The target is a helix-turn-helix domain-containing protein from Gardnerella.

Target sequence: MGTVSKLYVGHITSTTPLSVSVVTAMEMLGYKDRRSVLKLVYQGKLKASRPTGRKILIDYDSLVKLVKGEEK

Starting antibody Fv, with VH and VL each numbered sequentially: VH: EVQLVESGGGLVQPGGSLRLSCAASGFTDDGLFMHWVRQAPGKGLEWVASIWLEFGFTSYADSVKGRFTISADTSKNTAYLQMNSLRAEDTAVYYCARNDSNEDDGFLLLQSRGLEYWGQGTLVTVSS VL: DIQMTQSPSSLSASVGDRVTITCRASQSVSNNLAWYQQKPGKAPKLLIYSTSTLQSGVPSRFSGSRSGTDFTLTISSLQPEDFATYYCQQQVGSRLTFGQGTKVEIK

Co-folded model of the target and the binder:
């Protein structure tokens, strides 16, 4: 189950986000601590950006690659 | 205006300790990464340690891991390098350096715009 | 860890020459590569980041490029102020690796 949920309100299709919040990435990886996600960013195992200087966003593709065991 | 000033270098005997400081001014972004880079006399540049100031994550070159500790006091805009169990091969000019902030449009964290800001360096000499 | 092998270790050139310096990464890396210039007694100065992006205030005679794991710094027409030592630097996550340097000397 990715970060995109299917919601049945009549006829709905799912979409793949370009990025997700640190909290969402934490939940997707099964961690209870945001710092575990940030550590992966620091180690270069996840790609992240801060496009507005505030919220850290996790690159969705890098998150999927990490979960599936694909490198880089 | 961004400025980095190192201090704390000097002469120390092998096995001794020193603490270097890097005072930063003009930085406004809590997402700053600070680095220590050293250069032995007549030699090239060697990365030593890094810290993610906002969150406190640290990393070290293998040559110093277990002996050196990078830390920061964000209330003073100062990073530190505690150097223990010093060896002759630790003799070098120690620079602190900083990546630019990744505030604009899609530039990835830790894929920084290089080390734009450098201090003047502080000399550490480890000699019996 | 990624090793960065710089070549040549030194070179002699005249004002006006085209100078090329290469860094080879020991394994495939991203475009997160920078080039620095250092003069004796001074801190390094950033020239190029992200493989090919010129840092503000750096003359356009400097350029960077990549072919696979080989990264190249080119000075199209060497000037008197360009005699210095040049370093490449790669970054993976929080870890940085420098090449050993290339000294550019007056012929």
């Amino acid at each position: 189950m990715g970060t995109v949920s299917k919601l049945y309100v009549g006829h709905i299709t799912s979409t793949t986000p370009l990025s997700v919040s640190v909290v969402t990435a934490m939940e997707m990886l099964g961690y209870k601590d945001r710092r575990s996600v940030l550590k992966l960013v620091y180690q270069g195992k996840l790609k992240a950006s801060r496009p507005t200087g505030r919220k850290i966003l996790i690159d969705y593709d890098s998150l999927v690659k990490l979960v599936k065991g694909e490198e880089k | 205006e961004v400025q980095l000033v190192e201090s704390g270098g000097g002469l120390v005997q092998p096995g001794g300790s020193l603490r270097l400081s890097c005072a930063a001014s003009g930085f406004t972004d809590d997402g700053l990464f600070m680095h220590w880079v050293r250069q032995a006399p007549g030699k090239g540049l060697e990365w030593v340690a890094s810290i993610w100031l906002e969150f406190g994550f640290t990393s070290y070159a293998d040559s110093v891991k277990g002996r050196f500790t990078i830390s920061a006091d964000t209330s003073k805009n100062t990073a530190y390098l505690q150097m223990n169990s010093l060896r002759a091969e630790d003799t070098a000019v120690y620079y602190c350096a900083r990546n630019d902030s990744n505030e604009d449009d899609g530039f990835l964290l830790l894929q920084s715009r290089g080390l734009e800001y450098w201090g003047q360096g502080t000399l550490v000499t480890v000699s019996s | 860890d990624i090793q960065m092998t710089q070549s040549p270790s030194s070179l002699s050139a005249s004002v006006g020459d085209r100078v090329t310096i290469t860094c080879r990464a020991s394994q495939s890396v991203s475009n997160n590569l920078a080039w620095y210039q250092q003069k004796p007694g001074k801190a390094p100065k950033l020239l190029i980041y992200s493989t090919s992006t010129l840092q503000s205030g750096v003359p356009s005679r400097f350029s960077g490029s990549r072919s696979g794991t080989d990264f190249t710094l080119t000075i199209s027409s060497l000037q008197p102020e360009d005699f210095a030592t040049y370093y490449c630097q790669q970054q993976v996550g929080s870890r940085l690796t420098f090449g050993q340097g290339t000294k550019v000397e007056i012929k």

All structures here, and all verdicts on whether binding rises, falls or holds, are computed rather than measured.

## Trial 1: VH S101Y/L108Q/Q111N

In CDR-H3, VH L108 rests against target K47, while S101 and Q111 make no steady contact. What happens to predicted affinity when S101Y/L108Q/Q111N is introduced?

It rises, and this variant becomes the baseline. VH Y101 grazes target R50, Q108 grazes target A48, and N111 stays clear, while VH S50 and W52 lose some contacts. An aromatic ring suits an arginine neighbor, but no single mutation can take the credit.

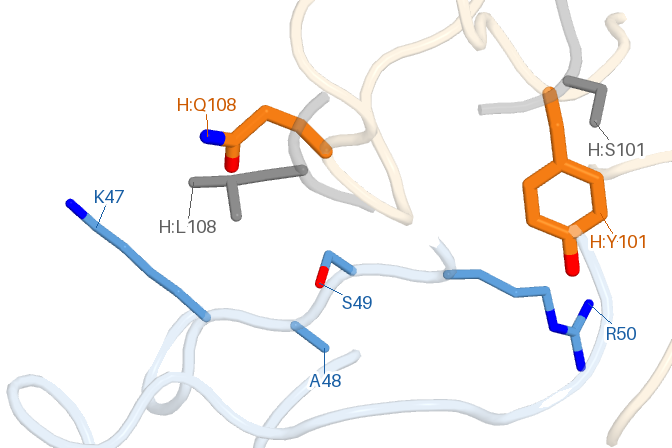
VH L108Q and S101Y near target K47, A48, S49 and R50, with old side chains gray, new ones orange and target residues blue. Here and below, any dashes link polar atoms that lie close in one sampled model; the text goes by what most predictions agree on, which may be fewer bonds.

## Trial 2: VH F33L

VH F33, in CDR-H1, lies against Y42 on a target helix. Does F33L bring about stronger predicted binding than the baseline's?

Yes, and it is carried forward. Leucine still touches target Y42, VH D29 gains a salt bridge to target R50, and VH S50 recovers a backbone hydrogen bond to Y42. The smaller hydrophobic side chain may let the surrounding loops settle more closely.

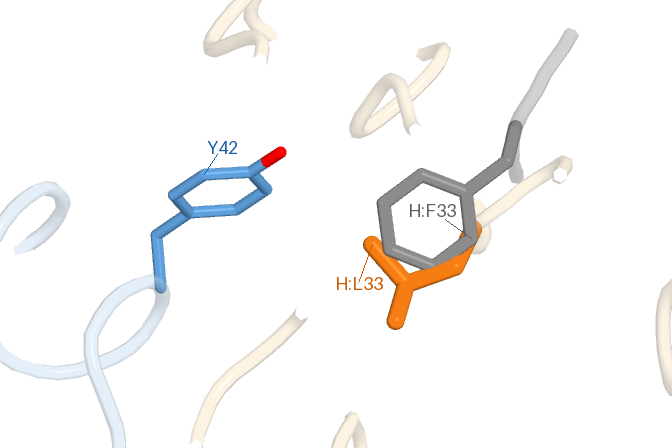
VH F33L beside target Y42.

## Trial 3: VL V92D

VL V92, in CDR-L3, has no lasting contact with the target. After V92D, is the antibody predicted to bind more or less avidly?

Apparently neither, so the baseline stays. Aspartate finds no steady partner either, which probably explains why the added charge matters so little.

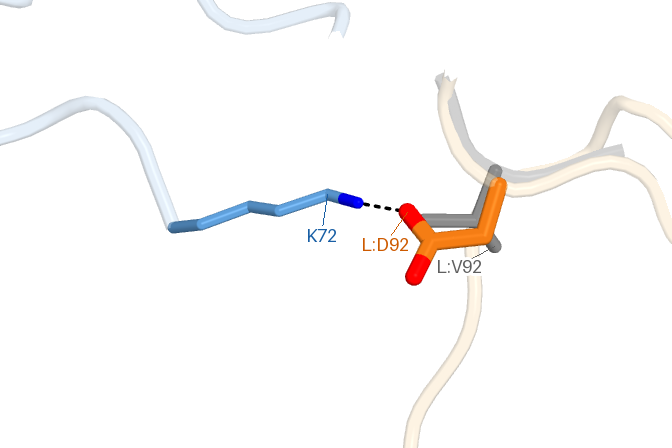
VL V92D with target K72.

## Trial 4: VH G106V

VH G106, in CDR-H3, only brushes the target loop at A48 and S49. Is the G106V variant predicted to bind better, worse or the same?

Much worse. Valine contacts both residues and forms a backbone hydrogen bond with A48, and VH D104 reaches target R50. But the pose shifts, breaking the VH D29 salt bridge and the bond from VH S50 to target Y42. A branched residue may restrict a loop shape that glycine allows, so local gains come at a wider cost.

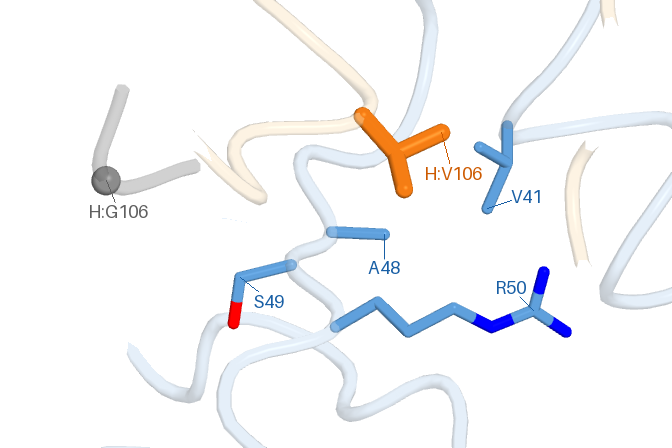
VH G106V near target V41, A48, S49 and R50, with the old binder laid onto the new pose.

## Trial 5: VH E54V/T58Y/F107R

In CDR-H2, VH E54 forms a salt bridge with target R50, and T58 skims target Y42. VH F107, in CDR-H3, nestles among target S19, K47 to S49 and L57 to D59. Is predicted binding preserved in the E54V/T58Y/F107R variant?

No, it is greatly reduced, and no reliable pose emerges. Removing a charge partner and replacing a well-packed ring with a cation are both plausible causes, though they cannot be separated here.

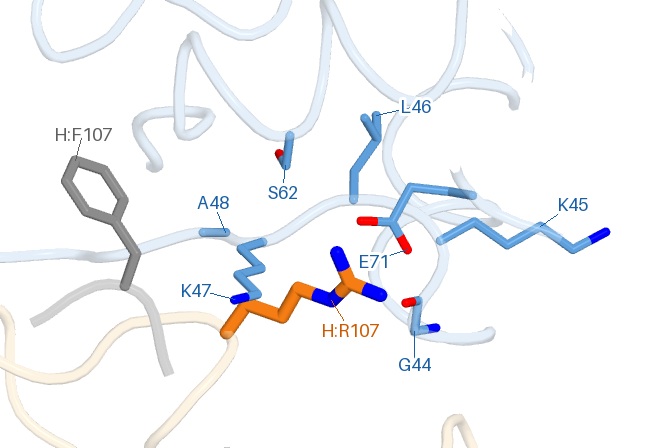
VH F107R near target G44 to A48, with the variant laid onto the baseline's pose.

## Trial 6: VH F57Y

VH F57, in CDR-H2, lies along the target helix at R35, L38, K39 and Y42. Is F57Y expected to increase affinity?

No, a large decrease is expected. Tyrosine keeps most of the contacts and hydrogen-bonds to the backbone of target R35, but the pose moves. Perhaps this snug site accommodates the extra hydroxyl only by displacing the antibody.

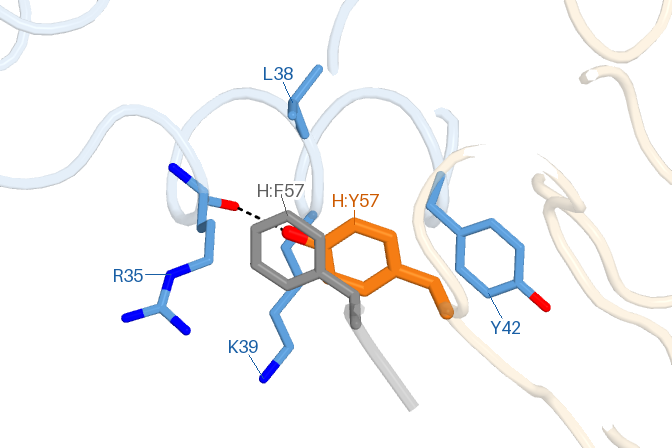
VH F57Y against target R35, L38, K39 and Y42.

## Trial 7: VH L33W/G106R/F107L

VH L33 touches target Y42, G106 grazes target A48 and S49, and F107 packs broadly around those same loop residues. What happens to modelled affinity with L33W/G106R/F107L?

It falls sharply. VH W33 still meets target Y42, and R106 hydrogen-bonds to the backbone of target R50 and P51. But VH L107 hardly reaches the target, and the D29 salt bridge disappears. The new bonds seem a poor exchange for the ring's packing, although any of the mutations could contribute.

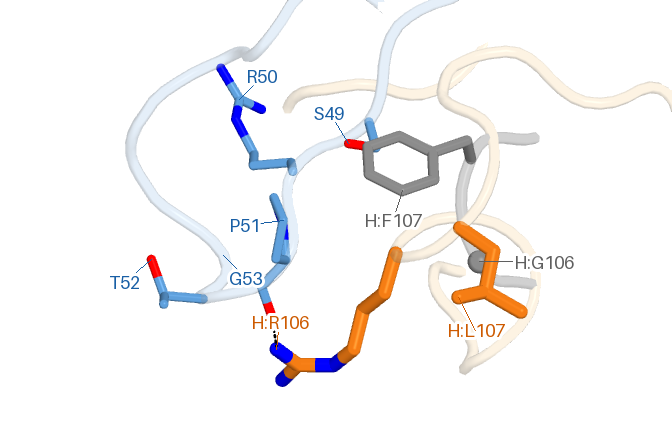
VH F107L and G106R near target S49 to G53, with the old binder laid onto the new pose.

## Trial 8: VH S50R/I51L/G106V

In CDR-H2, VH S50 makes a backbone hydrogen bond with target Y42, which I51 just touches. VH G106 sits lightly by target A48 and S49. Does S50R/I51L/G106V strengthen predicted binding?

No, it weakens greatly. VH R50 hydrogen-bonds to target Y42, L51 loses contact, and V106 engages target A48 and S49 as before. Meanwhile VH L33 leaves Y42 and the D29 salt bridge breaks. G106V alone is costly enough to explain this, and its companions do not rescue it.

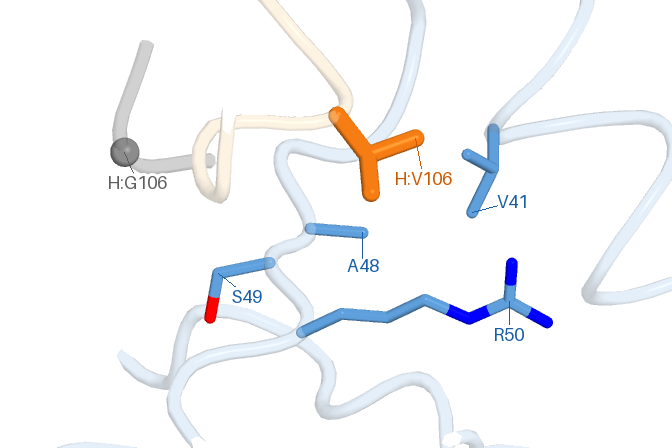
VH G106V near target V41, A48, S49 and R50, with the old binder laid onto the new pose.

## Trial 9: VH G106L and VL S94P/R95D

VL S94, in CDR-L3, touches target Y42 and hydrogen-bonds to its backbone. VL R95 has no steady partner, and VH G106 skims the target loop. After VH G106L and VL S94P/R95D, is predicted binding more or less avid?

Far less avid, it seems. VH L106 reaches target V41, A48, R50 and I56, but the pose changes, and VH L33 and S50 release target Y42. VL D95 makes no steady contact. VL P94 touches Y42 without hydrogen bonds, and proline's lack of a backbone NH and a hydroxyl may be part of the cost.

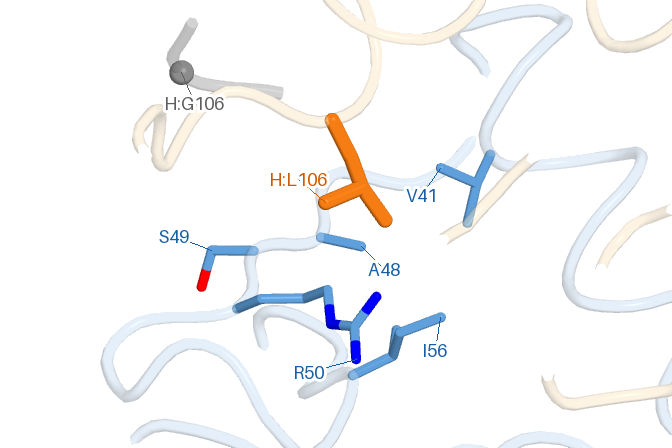
VH G106L among target V41, A48, S49, R50 and I56, with the old binder laid onto the new pose.

## Trial 10: VH L32Y/G106L/L109Y

VH L109, in CDR-H3, pairs its backbone with target A48 and packs against A48, S49 and I56. VH G106 brushes that loop, while L32, in CDR-H1, has no steady contact. Is L32Y/G106L/L109Y predicted to bind better, worse or the same?

Worse. VH Y32 stays clear, L106 only grazes target S49, and Y109 moves to target G44, L46 and K47. The VH D29 salt bridge and the VL S94 backbone pairing with target Y42 are lost. The relocation of residue 109 is a likely cause, though this trial cannot isolate it.

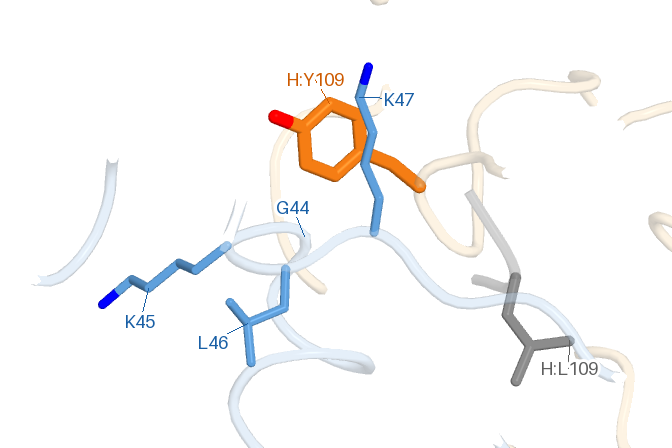
VH L109Y near target G44 to K47, with the old binder laid onto the new pose.

## Trial 11: VH L109Y

Now only VH L109 changes, the leucine seated against target A48, S49 and I56. Is predicted binding preserved with L109Y?

No, it is reduced. Tyrosine moves to the same place and the same bonds vanish, suggesting that the ring does not fit leucine's site. This mutation suffices to explain the previous trial, where L32Y and G106L together apparently add little harm.

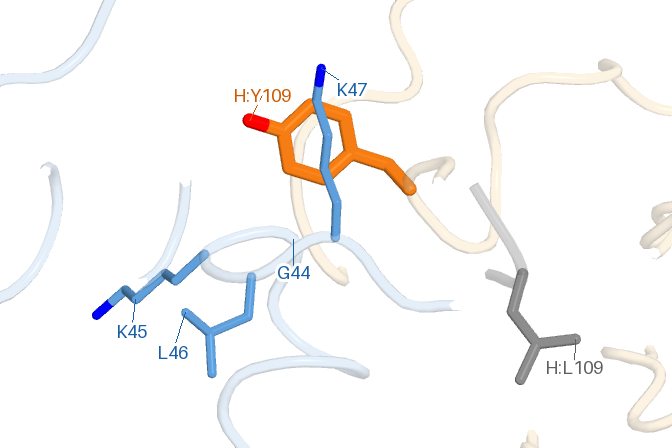
VH L109Y alone near target G44 to K47, with the old binder laid onto the new pose.

## Trial 12: VH F55P/T58I/Y101I

VH F55, in CDR-H2, covers target L38 and I56 and makes a backbone hydrogen bond with target R35. VH T58 skims target Y42, and Y101 leans on target R50. Is F55P/T58I/Y101I expected to increase affinity?

No, a steep decrease is expected, with no trustworthy pose. Aromatic packing is probably lost at both 55 and 101, and proline may distort CDR-H2, but the blame cannot be divided.

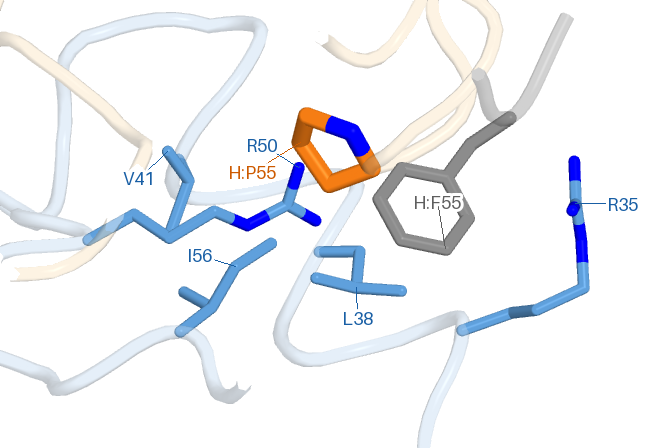
VH F55P near target R35, L38, V41, R50 and I56, with the variant laid onto the baseline's pose.

## Trial 13: VH W52V/Q108M and VL S94Y

VH W52, in CDR-H2, spans target L38, V41, Y42 and I56. VH Q108 pairs its backbone with target A48, as VL S94 does with Y42. What happens to predicted affinity with VH W52V/Q108M and VL S94Y?

It drops steeply, and the complex cannot be modelled with confidence. Valine is probably too small to cover tryptophan's hydrophobic patch, and VL Y94 may crowd target Y42. Neither idea is tested alone.

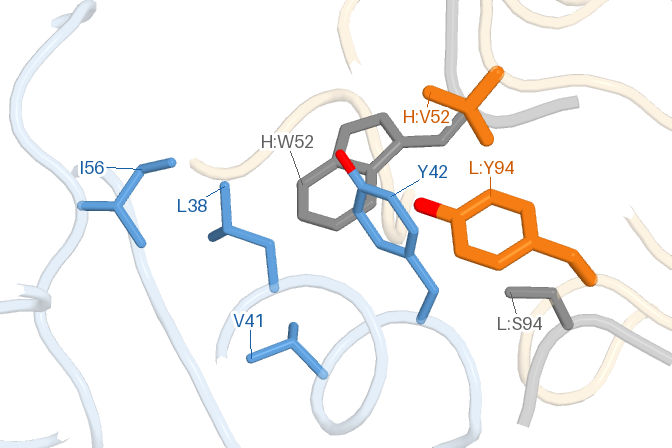
VH W52V and VL S94Y near target L38, V41, Y42 and I56.

## Trial 14: VH G106D

We return to VH G106 and its light touch on target A48 and S49. Does G106D bring about stronger predicted binding?

No, binding weakens greatly. Aspartate finds no steady partner, the pose shifts, and the VH D29 salt bridge goes. Since valine also disturbs the pose, glycine's flexibility probably matters to the baseline loop. Leucine's apparent tolerance in trial 10 may reflect a loop already rearranged by L109Y.

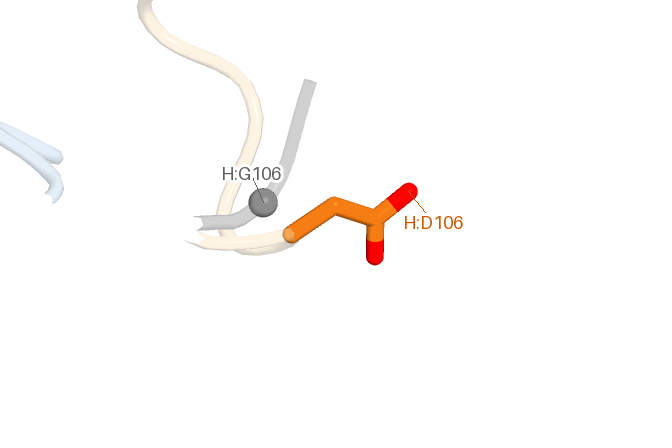
VH G106D, with no target residue close enough to be drawn.

## Trial 15: VH S50P/W52Y/F57W

VH S50 hydrogen-bonds with target Y42, while W52 and F57 cover the target helix around L38 and Y42. After S50P/W52Y/F57W, is the antibody predicted to bind more or less avidly?

Much less avidly, it seems, and no dependable pose is found. Both swapped rings remain aromatic, but their shapes may no longer match the helix. Proline could also disrupt the strand leading into CDR-H2.

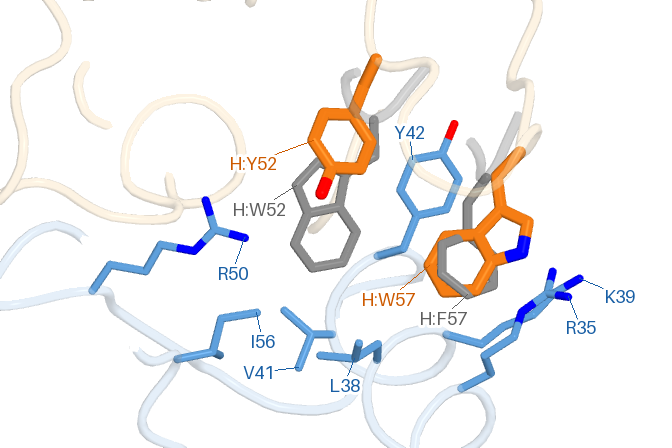
VH F57W and W52Y near target R35, L38, K39, V41, Y42, R50 and I56.

## Trial 16: VH S50L/Y101F/F107W

VH S50 bonds with target Y42, Y101 rests on target R50, and F107 fills the site around target A48. Is S50L/Y101F/F107W predicted to bind better, worse or the same?

Far worse, with the pose too uncertain to read contacts from. Extra bulk at VH 50 or 107 may overfill these sites, and the effect of removing the Y101 hydroxyl remains unknown.

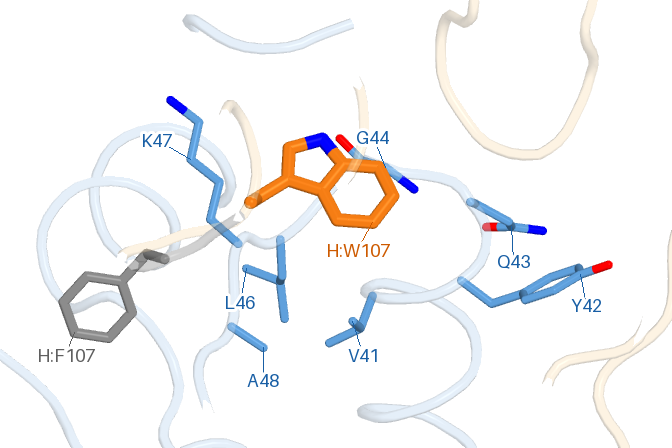
VH F107W near target V41 to G44 and L46 to A48, with the variant laid onto the baseline's pose.

## Trial 17: VH Y101D

The ring of VH Y101 lies against positively charged target R50. Is predicted binding preserved in the Y101D variant?

No, it is greatly reduced. Despite its opposite charge, aspartate makes no steady contact. The VH D29 salt bridge breaks and F107 slips from target S19 and K47, though VL S94 gains a hydrogen bond to target Y42. Like the original serine, aspartate may be too short to reach the arginine.

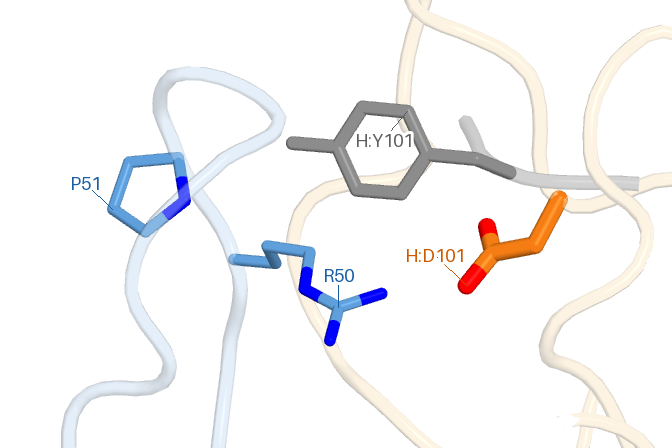
VH Y101D near target R50 and P51.

## What this target wants

The best design is that of trial 2, carrying VH F33L/S101Y/L108Q/Q111N. It is predicted to bind far better than the starting antibody, with moderate confidence in its interface.

Its sequence: VH: EVQLVESGGGLVQPGGSLRLSCAASGFTDDGLLMHWVRQAPGKGLEWVASIWLEFGFTSYADSVKGRFTISADTSKNTAYLQMNSLRAEDTAVYYCARNDYNEDDGFQLLNSRGLEYWGQGTLVTVSS VL: DIQMTQSPSSLSASVGDRVTITCRASQSVSNNLAWYQQKPGKAPKLLIYSTSTLQSGVPSRFSGSRSGTDFTLTISSLQPEDFATYYCQQQVGSRLTFGQGTKVEIK

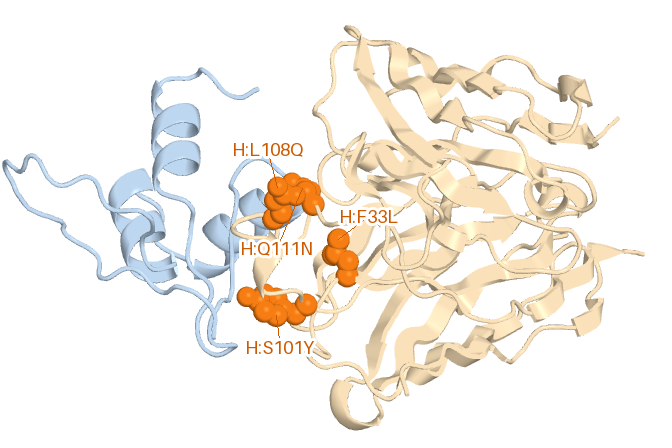
The whole final complex, with the target pale blue, the binder pale orange and side chains that differ from the start as orange spheres.

The predictions favor closely fitted hydrophobic side chains over target L38, V41, Y42 and I56, supplied by VH W52, F55, F57 and L110. Target Y42 also takes leucine in preference to phenylalanine at VH 33, and hydrogen bonds from small serines at VH 50, VH 59 and VL 94.

Along the target loop at A48, they favor backbone pairing with VH 107 to 109, with phenylalanine at 107, leucine at 109 and flexible glycine at 106. Target R50 is served by acidic VH D29 and E54 and the ring of Y101.

They argue against tyrosine at VH 57 or 109, valine or aspartate at 106, and aspartate at 101. Support for most other positions rests on modelled contacts and combined mutations, so it is less certain. Above all, avoid gaining a local contact at the price of the pose or the existing bonds to target Y42 and R50.